Student: The target is an anti-sigma factor antagonist from a Leptospiraceae bacterium, possibly just one domain of it, and the binder is a 68-residue minibinder.

Target sequence: MEYTIRDKGIHKIYELVGSLDIYSASKMKKEINAVLDEDDIDSLVLDMSKVTHMDSSGIALIANLQKKMKTAGSKFALLNVTNDIMAVLRLSSLDNFFTIYNSETDLK

Starting binder: SNDDAVAEALADPELHRFRRGQAARLERILEAGRRAGAEDSREARLARRLRRSYIRLIRLYRPVVAAQ

Backbone model:
């Protein structure tokens, strides 16, 4: 799995590409935490448009990231969640747990 | 290394608690589905698959101090 980073206003957007599994999610969490420890980030956004697969490990790590951002008083959102990923979130009762935007222009 | 990042995630007690909570929720959903006669639905099949995925990670839990 790869990711790229871009900024839009206060939002730091991580565009994820590939599978979000225990390996990729763990590495990403560690790298994002390092950035959060060094910088004030007001909003973290995960662009999910190119995520092809997400399992229970990916869900757990994304939920952990949201809790970390909320504890810091910062925003967290998912962007461009596909129908397949949304079905996984709904089944986990997490579809209302995350702030989800369907377009980058909707980010607040 | 990547093995270290995975081991750290598997040893994280907060993630372990989250996984246990999700597995329990999925079990309750599956029990309700069986009582309603919906155990062969697509939703039930996905729930079983996802619950097995959580159980696998729960079984791999290696806390830093768990040997006590």
């Amino acid at each position: 799995m790869e990711y790229t980073i871009r900024d839009k206003g206060i939002h730091k957007i991580y565009e994820l590409v590939g599978s979000l599994d225990i390996y990729s999610a763990s590495k990403m969490k560690k790298e994002i935490n390092a950035v959060l420890d060094e910088d004030d980030i007001d909003s973290l956004v995960l662009d999910m448009s190119k995520v092809t697969h997400m399992d229970s490990s990916g869900i757990a790590l994304i939920a952990n990231l949201q809790k970390k951002m909320k504890t810091a008083g910062s925003k967290f959102a998912l962007l461009n969640v596909t129908n397949d990923i949304m079905a996984v979130l709904r089944l986990s009762s997490l579809d209302n747990f995350f702030t989800i935007y369907n377009s980058e222009t909707d980010l607040k | 290394s990547n093995d270290d990042a995975v081991a750290e995630a598997l040893a994280d007690p907060e993630l372990h608690r989250f996984r246990r909570g999700q597995a329990a929720r999925l079990e309750r959903i599956l029990e309700a589905g069986r009582r309603a006669g919906a155990e062969d639905s697509r939703e039930a099949r996905l729930a079983r698959r996802l619950r097995r995925s959580y159980i696998r990670l729960i079984r791999l839990y290696r806390p830093v101090v768990a040997a006590q």

What is the site like?

Tutor: It is mostly helical, spanning target residues Ile22 to Lys30, Ser56 to Asn64 and Val88 to Leu94, and mixes hydrophobic side chains with serines and lysines. Every structure and binding outcome here is computed, not measured.

Student: Binder Glu14 hydrogen-bonds to target Asn64 and forms a salt bridge with Lys67. Does Glu14→Asp give the target a stronger predicted partner?

Tutor: Yes, a stronger one, and it becomes the current lead. Asp14 holds no steady contact, but the pose shifts: binder helix 3 gains contacts with target His53, Asp55 and Ser56, while helix 1 loses some. The shift may explain the gain.

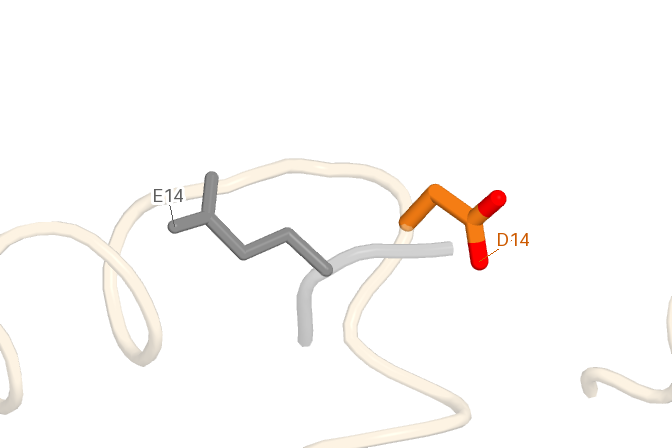
Glu14→Asp, with no target residue near enough to draw; close-ups show old side chains gray, new ones orange and target residues blue. Only one of the repeated predictions is pictured each time, with dashes for its possible hydrogen bonds; the description keeps to bonds found in a majority of the models.

Student: Binder Leu26 and Ala47 both rest on target Leu91. Does Leu26→Tyr with Ala47→Val make the modelled association less stable?

Tutor: Yes, far less stable, with no reliable pose. Two larger side chains may crowd that leucine, but neither can be blamed separately.

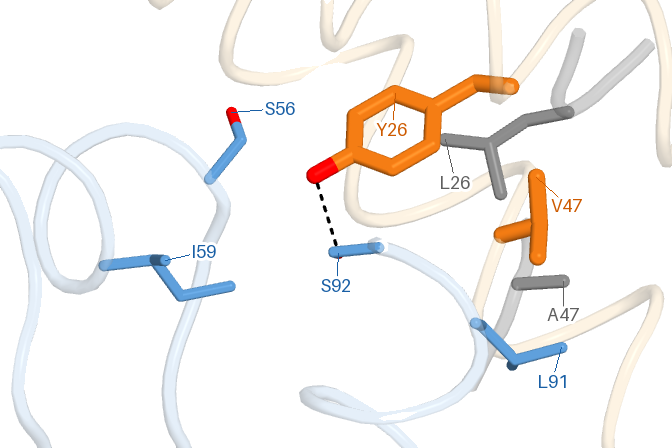
Leu26→Tyr and Ala47→Val with target Ser56, Ile59, Leu91 and Ser92.

Student: Binder Arg42 forms a salt bridge with target Asp84, and binder Arg49 hydrogen-bonds to target His53. Is Arg42→Phe with Arg49→Met predicted to bind worse?

Tutor: Yes, much worse, and its placement is uncertain. Neither hydrophobic replacement can reproduce those polar interactions, which may be the cost.

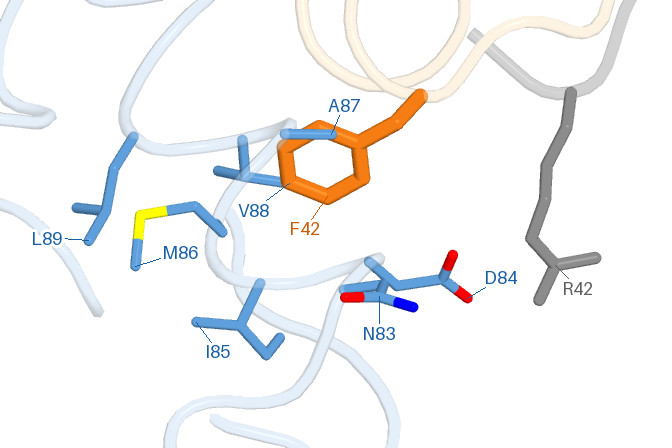
Arg42→Phe on the earlier pose, with target Asn83 through Leu89.

Student: Binder Glu8 has no steady contact, while binder Ser53 touches target Asp55 and hydrogen-bonds to Ser56. Does Glu8→Ile with Ser53→Asp tighten or loosen the modelled complex?

Tutor: It loosens it, leaving no trustworthy pose. Repulsion between the new aspartate and target Asp55 is plausible, though Ile8 may contribute.

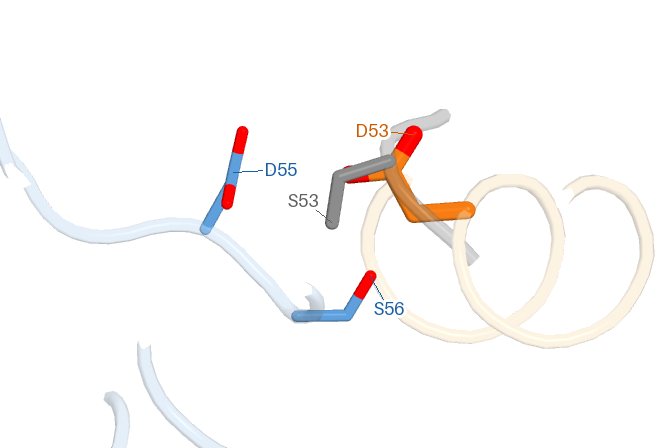
Ser53→Asp with target Asp55 and Ser56.

Student: Binder Ala7 touches target Phe97, and binder Arg25 hydrogen-bonds to target Ser93 and the Leu91 backbone. Does Ala7→Lys with Arg25→His make a stronger predicted partner?

Tutor: Yes, and both mutations enter the current lead. Lys7 has no steady contact, while His25 keeps both hydrogen bonds and also lies against target Ser92. The pose shifts, returning helix 1 to target Ile22, Tyr23 and Ser26. Either mutation could be responsible.

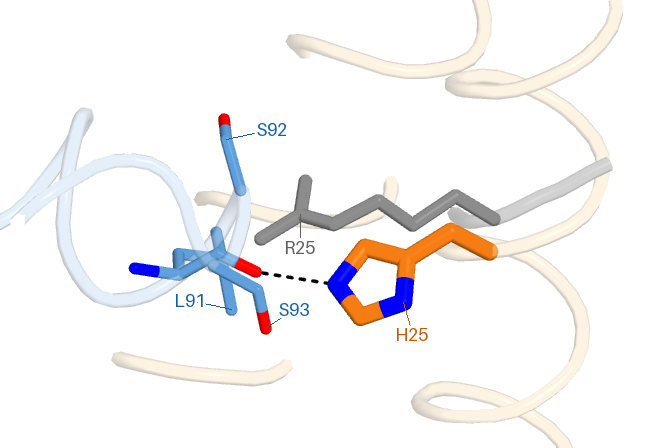
Arg25→His, with the old binder laid onto the new pose, beside target Leu91, Ser92 and Ser93.

Student: Binder Tyr54 leans on target Ser56. Does Tyr54→Leu destabilize the predicted association?

Tutor: Yes, it becomes less stable. Leu54 still touches that serine, but binder Ser53 loses its hydrogen bonds to it. Tyrosine may help hold this polar patch in register.

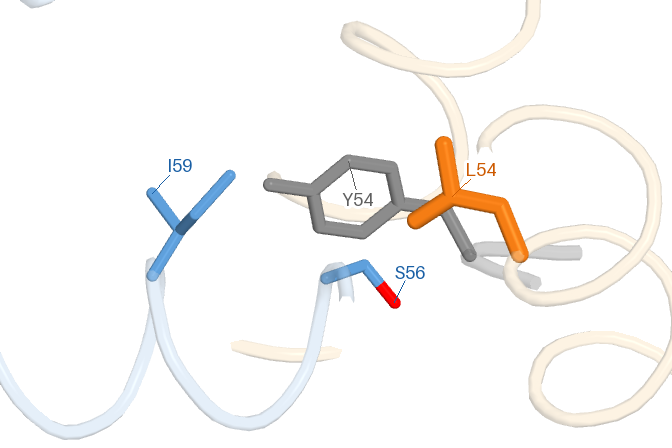
Tyr54→Leu with target Ser56 and Ile59.

Student: Binder Val6 sits against target Ile22 and Tyr23. Is the Val6→Phe variant expected to bind worse?

Tutor: Yes, worse. Phe6 lies instead on target Ala25, Ser26 and Lys29, and in the shifted pose binder Leu15 leaves target Ala60 and Asn64. The ring seems too bulky for valine's spot.

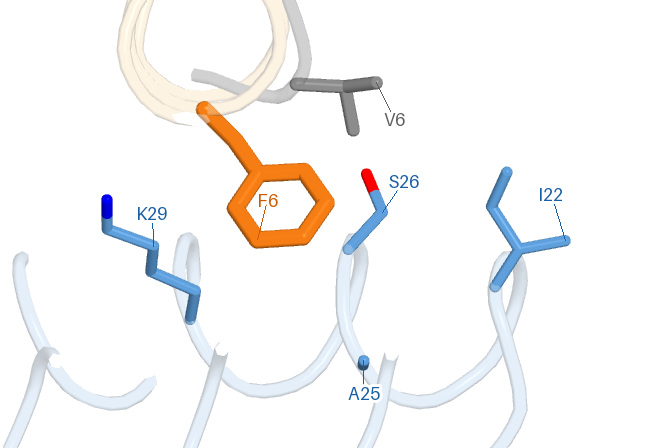
Val6→Phe, with the old binder laid onto the new pose, beside target Ile22, Ala25, Ser26 and Lys29.

Student: Binder Val6 has those same neighbors, and binder Glu8 grazes target Lys30. Does Val6→Leu with Glu8→Arg tighten or loosen the modelled complex?

Tutor: It loosens it greatly, and no dependable pose emerges. Extra bulk at position 6 could hurt again, as could a positive charge near that lysine.

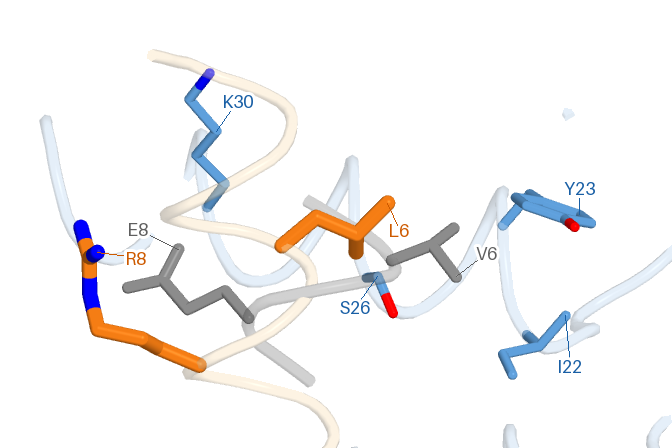
Val6→Leu and Glu8→Arg with target Ile22, Tyr23, Ser26 and Lys30.

Student: Binder Ala9 only just reaches target Ser26 and Leu61, and binder Leu26 contacts target Leu91. Does Ala9→Gln with Leu26→Phe yield a stronger predicted partner?

Tutor: Yes, and this is now the current lead. Gln9 hydrogen-bonds to target Ser26, and binder Phe26 covers target Leu91 and Ser92. Both may fill spare room. Position 26 evidently accepts a ring, so the earlier tyrosine design may have suffered from its hydroxyl or from Val47.

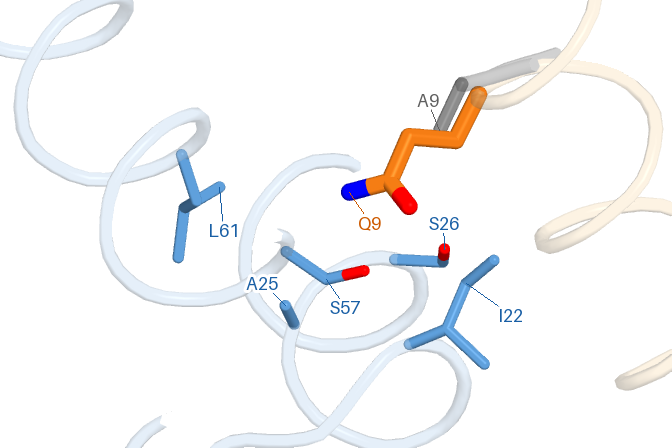
Ala9→Gln with target Ile22, Ala25, Ser26, Ser57 and Leu61.

Student: Binder Val6 touches target Ile22 and Tyr23, and binder Gln9 bonds to target Ser26. Does Val6→Trp with Gln9→Leu make the computed association less stable?

Tutor: Yes, by a wide margin. Trp6 meets target Ile22 and Ser26, Leu9 meets target Lys29, and binder Asp12 loses its salt bridge to that lysine. Bulk at position 6 is again suspect, though glutamine's hydrogen bond disappears too.

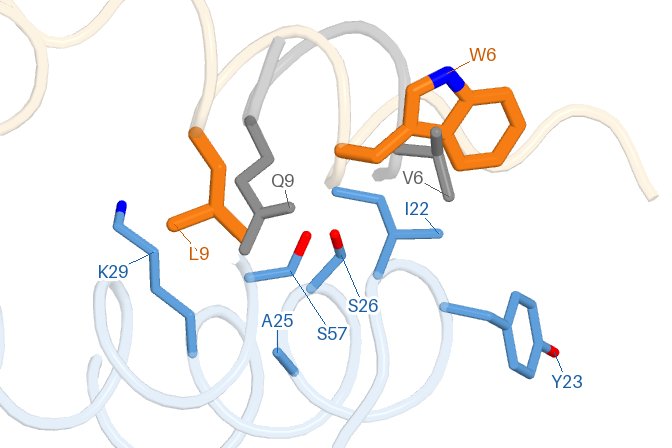
Val6→Trp and Gln9→Leu with target Ile22, Tyr23, Ser26 and Lys29.

Student: Binder Asn2 touches target Tyr23, and binder Ala5 touches target Ser26. Is Asn2→Gln with Ala5→Arg predicted to bind worse?

Tutor: No, about equally, so the current lead stays. Both contacts persist, and Arg5 also reaches target Lys27 and Lys30. Like charges may offset the added contact.

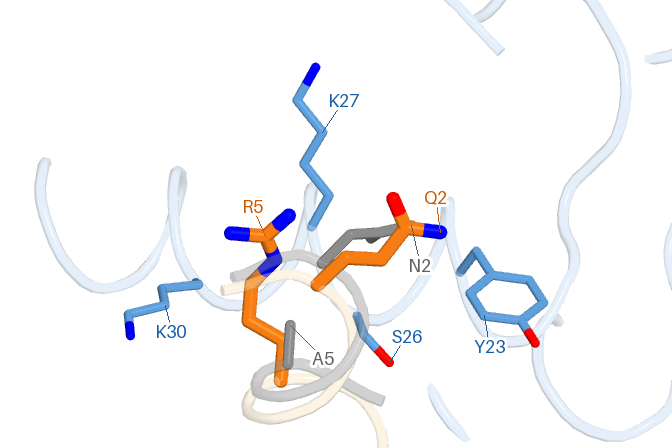
Asn2→Gln and Ala5→Arg with target Tyr23, Ser26, Lys27 and Lys30.

Student: Binder Leu10 contacts target Ile22, and binder Glu43 contacts target Leu91. Does Leu10→Gln with Glu43→Pro tighten or loosen the modelled complex?

Tutor: Neither, it is about unchanged, and the mutations are not kept. Gln10 stays on target Ile22 and adds a hydrogen bond to Ser26, while Pro43 hardly reaches Leu91 and binder residues 5 and 6 lose contacts. Gains and losses may cancel.

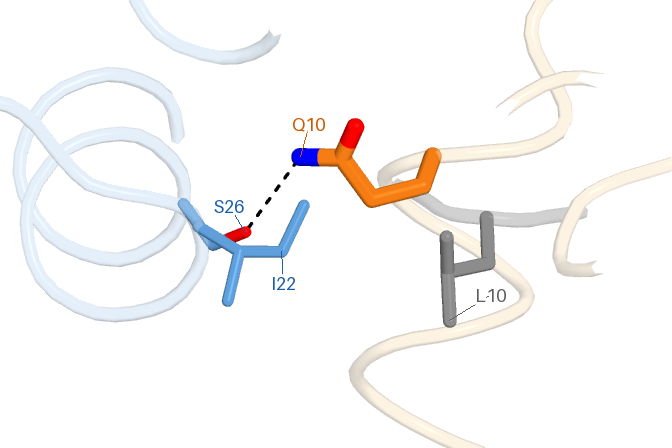
Leu10→Gln with target Ile22 and Ser26.

Student: Binder Gln9 bonds to target Ser26, and binder Glu43 lies against target Leu91. Does Gln9→Phe with Glu43→Arg give a stronger predicted partner?

Tutor: Yes, a far stronger one, which becomes the current lead. Phe9 nestles among target Ile22, Ala25, Ser26, Lys29 and Ser57, while Arg43 stays on Leu91. Burying a broad ring plausibly outweighs the lost hydrogen bond, but arginine's share cannot be separated.

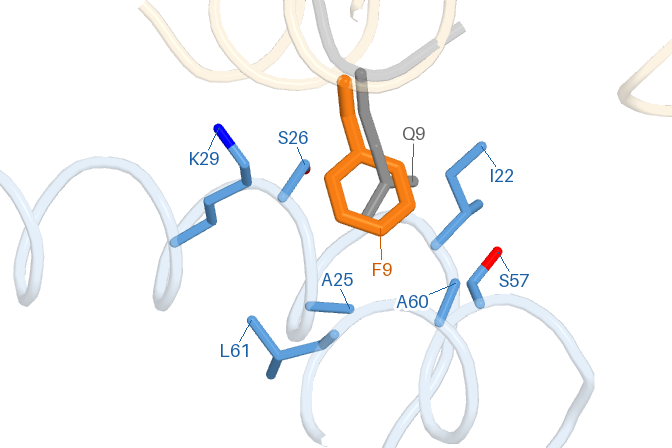
Gln9→Phe with target Ile22, Ala25, Ser26, Lys29 and Ser57.

Student: Binder Asp12 pairs with target Lys29, and binder Phe18 covers target Ile59, Ala60, Ala63 and Leu94. Does Asp12→Ser with Phe18→Val destabilize the predicted association?

Tutor: Yes, severely, and the pose becomes uncertain. Serine cannot form the salt bridge, and valine is probably too small for that hydrophobic patch. Either loss could matter.

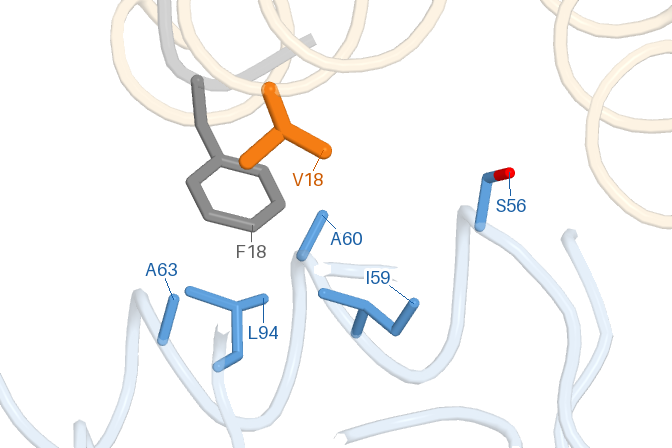
Phe18→Val with target Ser56, Ile59, Ala60, Ala63 and Leu94.

Student: Binder Leu15 fits against target Lys29, Ala60 and Asn64. Is the Leu15→Asn variant expected to bind worse?

Tutor: Yes, worse. Asn15 hydrogen-bonds to target Asn64, and binder Asp14 gains a salt bridge with target Lys67. These apparently cannot replace leucine's nonpolar packing.

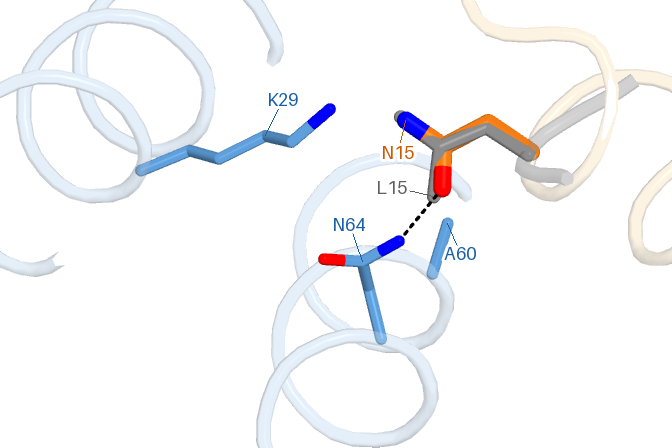
Leu15→Asn with target Lys29, Ala60 and Asn64.

Student: The current lead still has Leu15 there, and its Tyr54 touches target Ser56. Does Leu15→Asn with Tyr54→Phe tighten or loosen the modelled complex?

Tutor: It loosens it greatly. Asn15 only brushes leucine's former neighbors, while Phe54 touches target Ser56 and Ile59. The drop exceeds that for Asn15 alone, suggesting that tyrosine's hydroxyl matters, although the contacts do not show how.

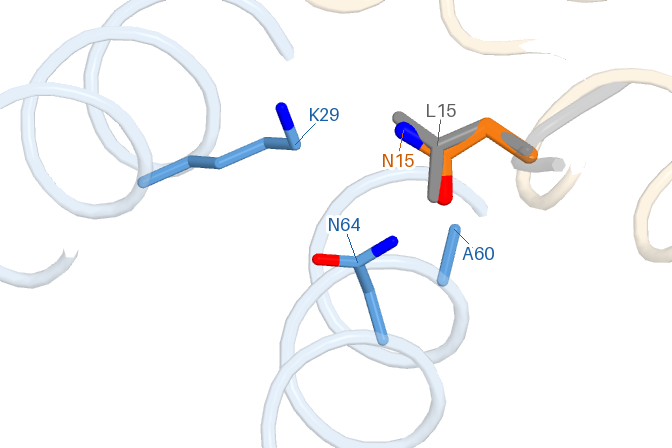
Leu15→Asn, in the design with Phe54, beside target Lys29, Ala60 and Asn64.

Student: Binder Ala5 rests on target Ser26, and binder Leu15 on target Lys29, Ala60 and Asn64. Does Ala5→Asp with Leu15→Asn make a stronger predicted partner?

Tutor: No, a weaker one. Asp5 adds a salt bridge with target Lys30, but Asn15 makes little contact. The result resembles Asn15 alone, so the new charge pair seems not to compensate.

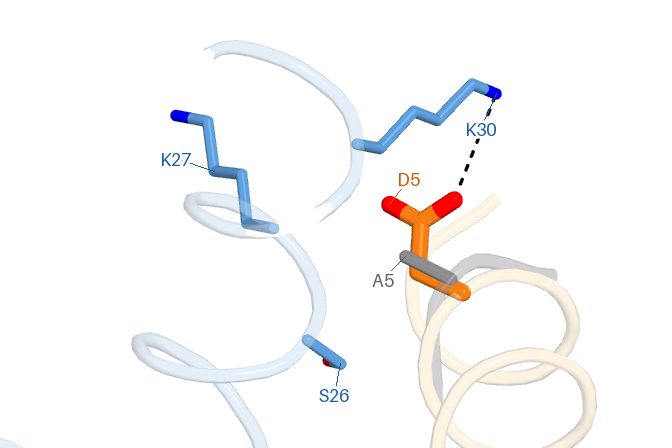
Ala5→Asp with target Ser26, Lys27 and Lys30.

Student: Binder Leu15 and Phe18 together cover target Ala60 and its surroundings. Does Leu15→Asn with Phe18→Val make the computed association less stable?

Tutor: Yes, far less stable, with no convincing pose. This drop also exceeds that for Asn15 alone, which points to a need for the large side chain at position 18.

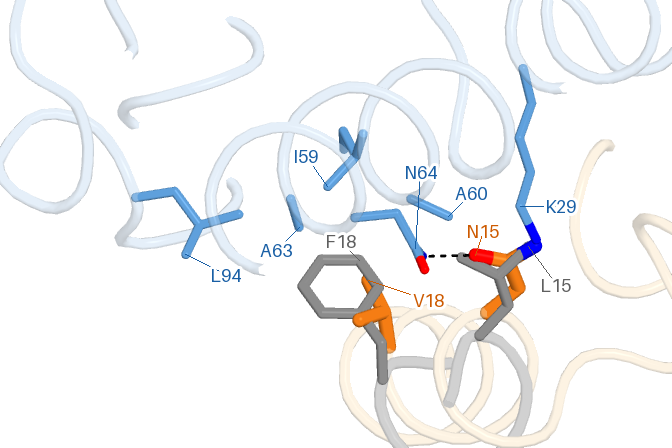
Leu15→Asn and Phe18→Val with target Lys29, Ile59, Ala60, Ala63, Asn64 and Leu94.

Student: Binder Asp12 forms its salt bridge with target Lys29, and binder Arg43 touches target Leu91. Is Asp12→Ser with Arg43→Phe predicted to bind worse?

Tutor: Yes, much worse, without a reliable placement. Both designs carrying Ser12 fare badly, hinting that the salt bridge matters, but each includes another mutation.

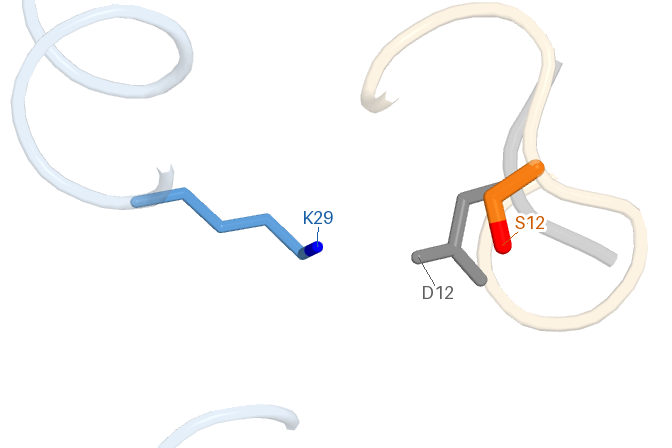
Asp12→Ser on the earlier pose, with target Lys29.

Student: Which design is best overall?

Tutor: The one carrying Ala7→Lys, Ala9→Phe, Glu14→Asp, Arg25→His, Leu26→Phe and Glu43→Arg. Its modelled interface is confident, and it is predicted to bind far better than the start.

Final binder: SNDDAVKEFLADPDLHRFRRGQAAHFERILEAGRRAGAEDSRRARLARRLRRSYIRLIRLYRPVVAAQ

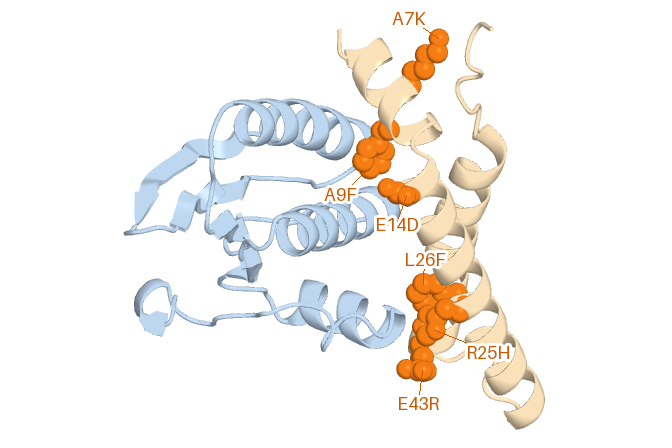
The final complex, with the target pale blue, the binder pale orange and side chains that differ from the start as orange spheres.

Student: What does this target want from a binder?

Tutor: The predictions favor hydrophobic packing bordered by polar contacts. On binder helix 1, they favor a compact valine at position 6 against target Ile22 and Tyr23, and a phenylalanine at 9 reaching Ala25, Ser26 and Lys29. On helix 2, binder Leu15 and Phe18 cover the surface around target Ala60.

Target Leu91 is surrounded by binder Phe26, Ile29, Arg43 and Leu46, while binder Gln22 and His25 hydrogen-bond to the backbone of target Ser92 and Leu91, respectively. The favored designs also keep binder Asp12 opposite target Lys29, and binder Ser53 and Tyr54 at target Ser56.

The predictions argue against enlarging binder position 6, putting asparagine at 15, shrinking 18 or replacing Tyr54. With less certainty, since the mutations come in pairs, they disfavor removing the charge at 12, adding an acid at 53 or making both 42 and 49 hydrophobic. An extra hydrogen bond or salt bridge does not appear to repay lost hydrophobic packing.